Scientist: What is the target?

Colleague: It is a bacterial 5-hydroxyisourate hydrolase, an enzyme of uric acid breakdown.

Scientist: Here is its sequence: MISTHVLDVSIGRPAPGMRVTASRVEDTRRSTIAADVTDSEGRVRELVPDMALVGGGVFELTFETGTYFSARGVTHFHPRVTVTIEVADPSQHYHVPVLVSPFGYTTYRGS

And here is the starting minibinder, 81 residues long: GLSAAERRRRERLVEEGAERLERRLPGDDASEDEVLRRVAELAPEHLEELREELGDEAQVAFVQFQAKMQVILERRARRRQ

Where does it sit?

Colleague: Its second and third helices lie against target strands carrying L7, R43, L99, S101 and T106, and loops carrying V9, F103 and Y108. All the structures and outcomes here are computed by a model, so they are plausible but untested by experiment.

Scientist: What happens when the binder takes the swaps D33Y and F62L?

Colleague: Predicted affinity is lower. In helix 2, D33 forms a salt bridge with the target's R43, and in helix 3, F62 rests against the target's V9 and S101. Tyrosine lacks the charge and leucine is smaller, so either could be responsible. The mutant has no reliable pose, and the starting design remains the running best.

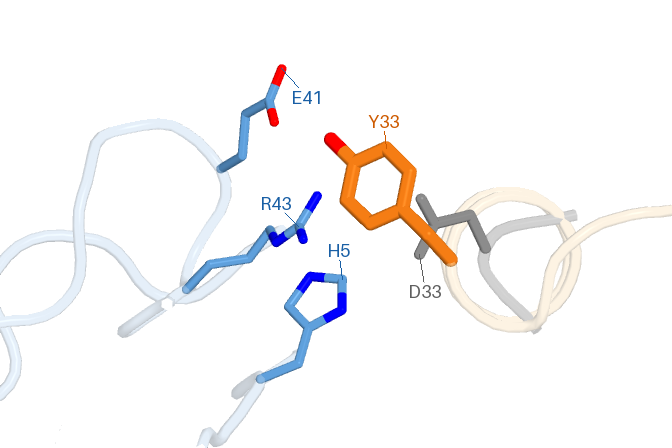
D33Y near the target's H5, E41 and R43, with the old side chain gray, the new one orange and target residues blue. In every panel, a dashed line is a polar contact in that particular model; the text follows the consensus of the predictions, so the two can differ.

Scientist: And E49R, in helix 2?

Colleague: That mutant is a better predicted binder and becomes the running best. Neither side chain touches the target consistently, and the binder's L36 even loses contact with the target's P97, so the contacts don't explain the gain.

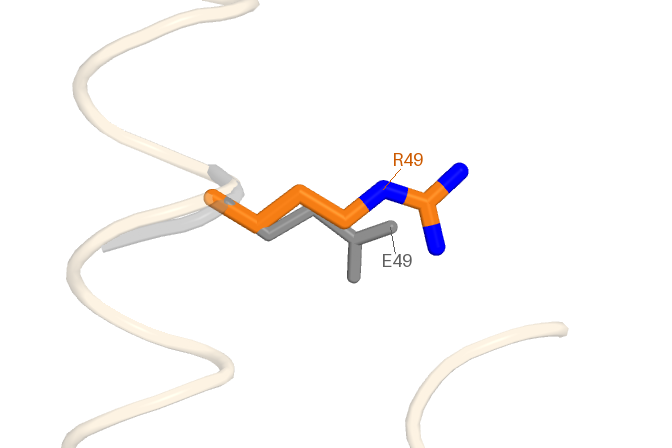
E49R, with no target residue near enough to draw.

Scientist: With R49 in place, what about Q66K, L73V and Q81H?

Colleague: The mutant is predicted to bind far worse, and its placement is uncertain. In helix 3, Q66 hydrogen-bonds to the target's S101 and to L99's backbone, while L73 leans on the target's Y108. The binder's terminal Q81 has no lasting contact. Glutamine both donates and accepts hydrogen bonds, whereas lysine's side chain only donates, which may be part of the trouble.

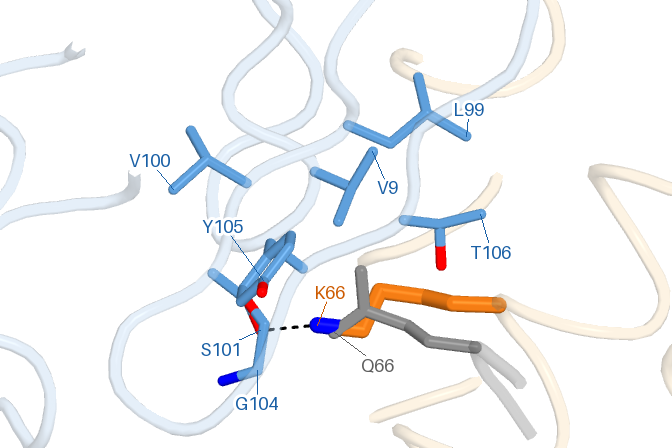
Q66K among target residues including L99, S101 and T106.

Scientist: Suppose D33Y is paired with E74V.

Colleague: Expect a much weaker binder, with no dependable pose. The charge facing the target's R43 goes again, along with the helix 3 glutamate that lies against the target's Y108. Their effects can't be separated.

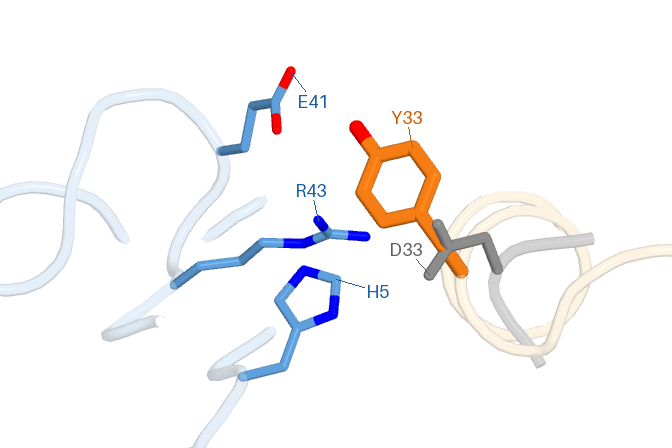
D33Y beside the target's H5, E41 and R43.

Scientist: How about L47A, M69Y and L73I?

Colleague: Predicted affinity is far lower, and the model can't place the mutant with confidence. In the running best, L47 meets the target's S10, M69 grazes its L99 and T106, and L73 meets its Y108. Shrinking one side chain, enlarging another and reshaping the third could each spoil the fit.

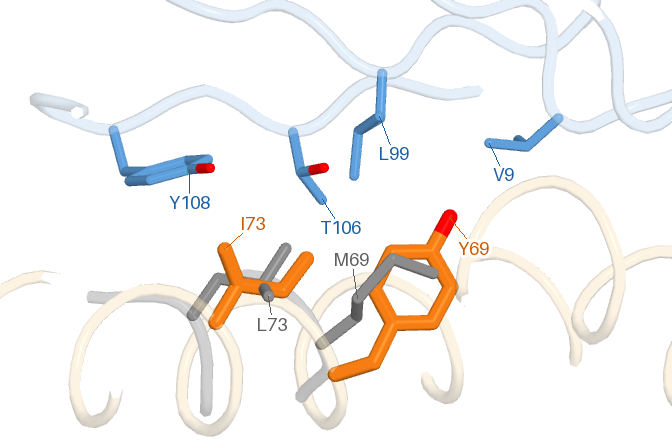
M69Y and L73I with the target's V9, L99, T106 and Y108.

Scientist: What do E32M, A40Y and Q59Y do?

Colleague: They make a much poorer predicted binder, with no trustworthy pose. E32 hydrogen-bonds to the target's Y108 and S111, which methionine is ill-suited to do. A40 sits against the target's G12 and Q59 against its F103, where tyrosines might be too bulky.

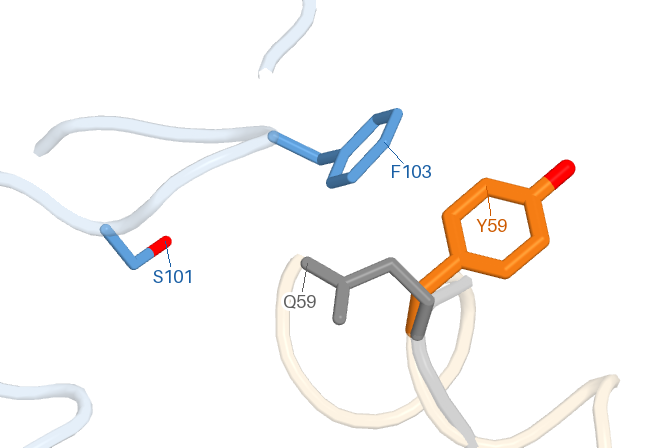
Q59Y near the target's S101 and F103, with the mutant laid onto the earlier design's pose.

Scientist: And D33L alone?

Colleague: It is predicted to bind far worse, again without a settled pose. This swap isolates the position. Together with both D33Y mutants, it suggests that the target's R43 needs a negatively charged partner here.

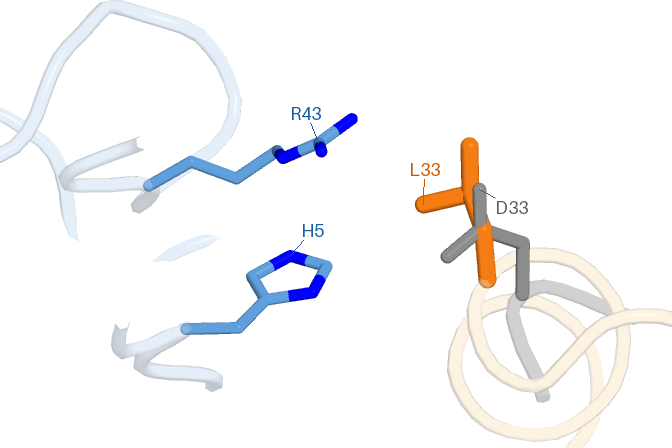
D33L next to the target's H5 and R43.

Scientist: What comes of A40V with Q59D?

Colleague: Predicted affinity is higher, making this the running best. V40 keeps alanine's contact with the target's G12 and also reaches its L7, while D59 lies against the target's F103 as glutamine does. The binder's L36 regains the target's P97, and the binder's A43 now touches the target's V9. Closer nonpolar packing may help, though neither swap is tested alone.

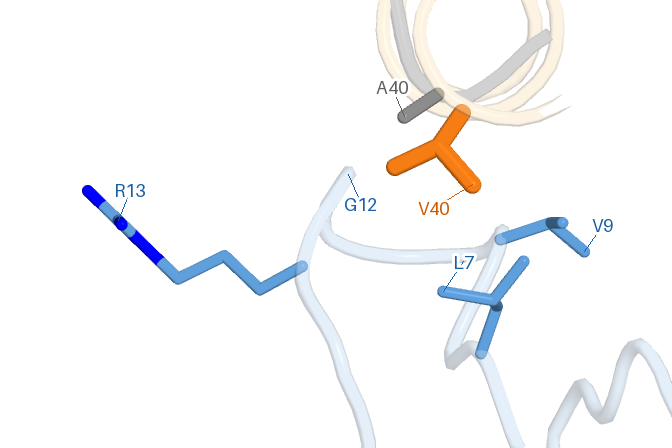
A40V facing the target's L7, V9, G12 and R13.

Scientist: Building on that, what about M69I?

Colleague: It is expected to be a far weaker binder. Methionine only brushes the target's L99 and T106, and isoleucine makes no lasting contact. The binder's Q66 gains contact with the target's V9 but loses its backbone hydrogen bond to T106, and the binder's L36 loses the target's L99. A stiffer, beta-branched side chain seems to disturb the surrounding fit.

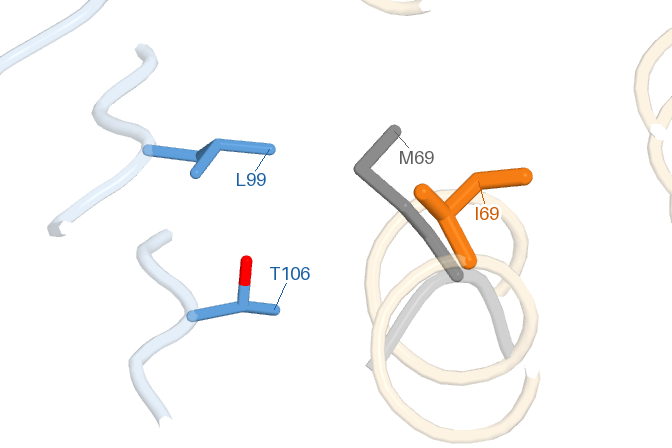
M69I beside the target's L99 and T106.

Scientist: What if V40A, P44A and E52R come together?

Colleague: That mutant is a far better predicted binder and takes over as the running best. The restored A40 still touches the target's L7 and G12. P44 lies against the target's I11 and G12, whereas A44 keeps I11 and makes a backbone-to-backbone hydrogen bond with the target's V9. Alanine has the backbone NH that proline lacks, a plausible but unisolated cause. Position 52 has no steady contact either way. The binder's L36 gains packing on the target's Y108 as E32 loses it, and the binder's M69 settles against the target's L99.

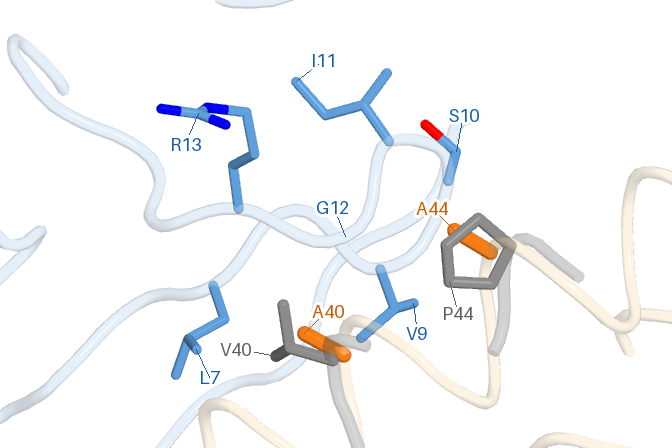
V40A and P44A along the target's L7 and V9 through R13.

Scientist: From there, how do V14A, R37Y and K68H fare?

Colleague: Predicted affinity is about unchanged, so the running best stands. In helix 2, R37 puts a positive charge near the target's positive R43. Y37 instead hydrogen-bonds to it and lies against the target's H5 and L7. Binder positions 14 and 68 make no steady contact before or after. The interface looks improved, so the contacts don't explain the tie.

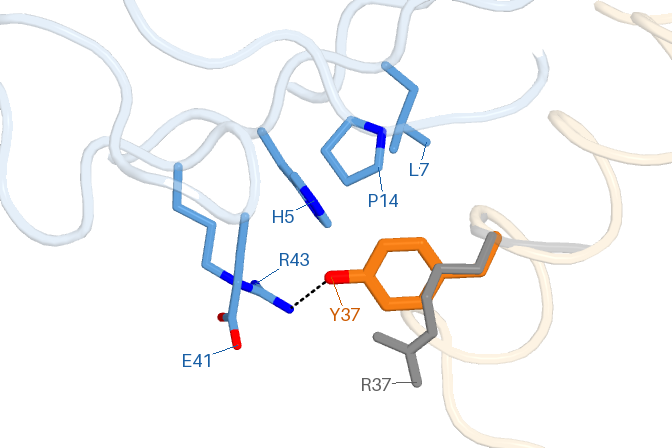
R37Y among the target's H5, L7, P14, E41 and R43.

Scientist: What about A40G, F62M and V63L?

Colleague: The mutant is predicted to bind much worse and has no clear pose. Glycine removes the methyl group facing the target's L7 and G12 and may loosen the helix. The other swaps replace the ring against the target's V9 and S101 and the valine against its F103. Any of them could contribute.

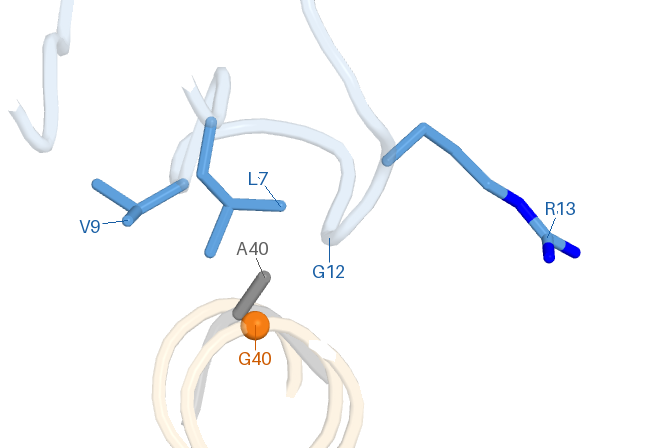
A40G opposite the target's L7, V9, G12 and R13.

Scientist: And D59L by itself?

Colleague: It is a poorer predicted binder. Both side chains touch the target's F103, so the contacts give no reason. A greasier side chain isn't automatically better beside an aromatic ring.

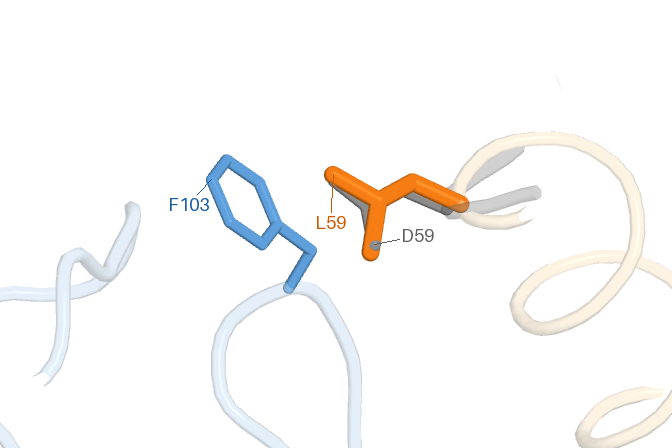
D59L with the target's F103.

Scientist: What happens with E34A, R37Y and V60T?

Colleague: This mutant is expected to be a stronger binder and becomes the running best. Y37 again replaces a like-charge pairing with a hydrogen bond to the target's R43, and now covers the target's P14 as well as H5 and L7. Binder positions 34 and 60 have no steady contact before or after. The tyrosine probably suits this patch, but given the earlier tie, its companions may matter too.

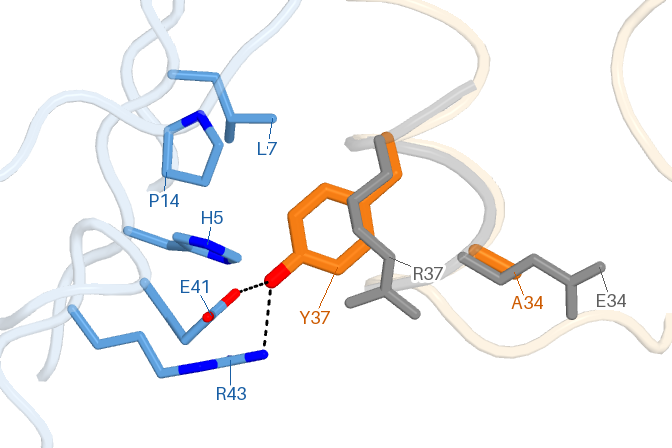
R37Y and E34A, drawn with the target's H5, L7, P14, E41 and R43.

Scientist: On that design, what do A40S and Q66V do?

Colleague: Predicted affinity is much lower. S40 keeps the target's G12 but loses L7. V66 touches the target's Y105 and retains the backbone hydrogen bond to T106, but the bonds to L99 and S101 vanish. A polar group at a nonpolar spot and a nonpolar group at a polar one could both be costly.

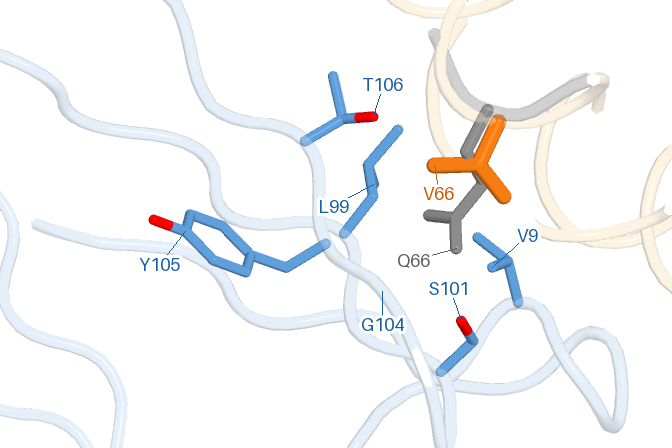
Q66V among target residues including L99, S101, Y105 and T106.

Scientist: And A40R with Q66K?

Colleague: That is a far poorer predicted binder, and its pose is unresolved. Arginine probably crowds alanine's spot against the target's L7 and G12, and lysine is unlikely to reproduce glutamine's bonds to the target's L99 and S101.

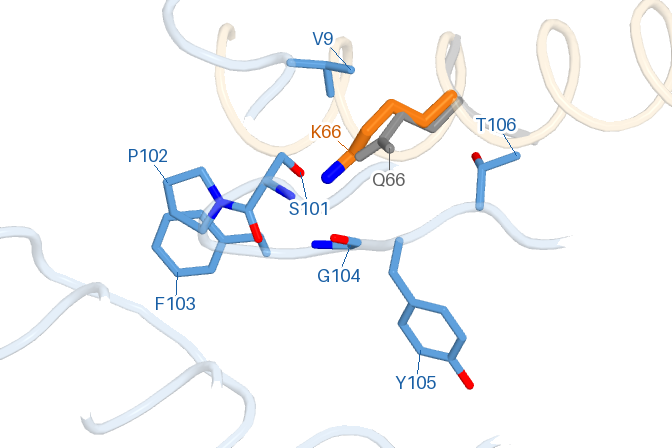
Q66K near the target's S101, G104 and T106, with the mutant laid onto the earlier design's pose.

Scientist: Which design is best overall?

Colleague: The one carrying E34A, R37Y, P44A, E49R, E52R, Q59D and V60T. It is predicted to bind far better than the start, with a confidently modelled interface.

Its sequence is: GLSAAERRRRERLVEEGAERLERRLPGDDASEDAVLYRVAELAAEHLERLRRELGDEADTAFVQFQAKMQVILERRARRRQ

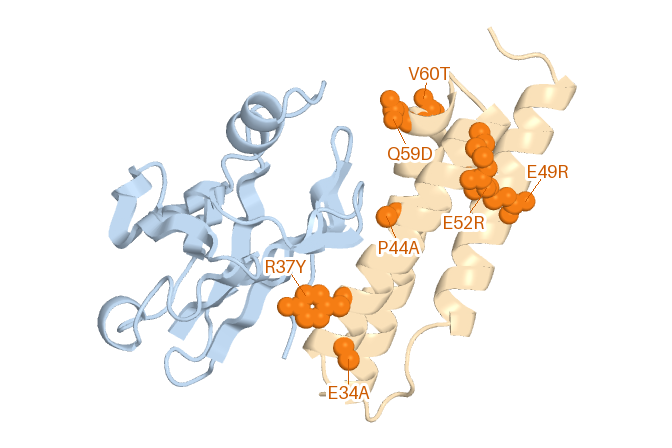
The final complex, with the target pale blue, the binder pale orange and side chains that differ from the start as orange spheres.

Scientist: So what does this target want from a binder?

Colleague: In helix 2, the predictions favor a negative charge at 33 for the target's R43, a small nonpolar residue at 40 against its L7 and G12, and alanine at 44, whose backbone bonds to its V9. Tyrosine at 37 looks suitable, though the evidence is mixed. E32 adds hydrogen bonds near the target's C-terminus, and L36 covers the target's L7, P97, L99 and Y108.

In helix 3, they favor glutamine at 66 for its hydrogen bonds, methionine over isoleucine at 69, and aspartate over leucine at 59. F62, V63 and L73 supply nonpolar packing against the target's V9, F103 and Y108, respectively.

The clearest things to avoid are leucine at 33 and isoleucine at 69. The predictions also disfavor replacing Q66 or putting glycine, serine or a bulky residue at 40, though those swaps only ever appear alongside others.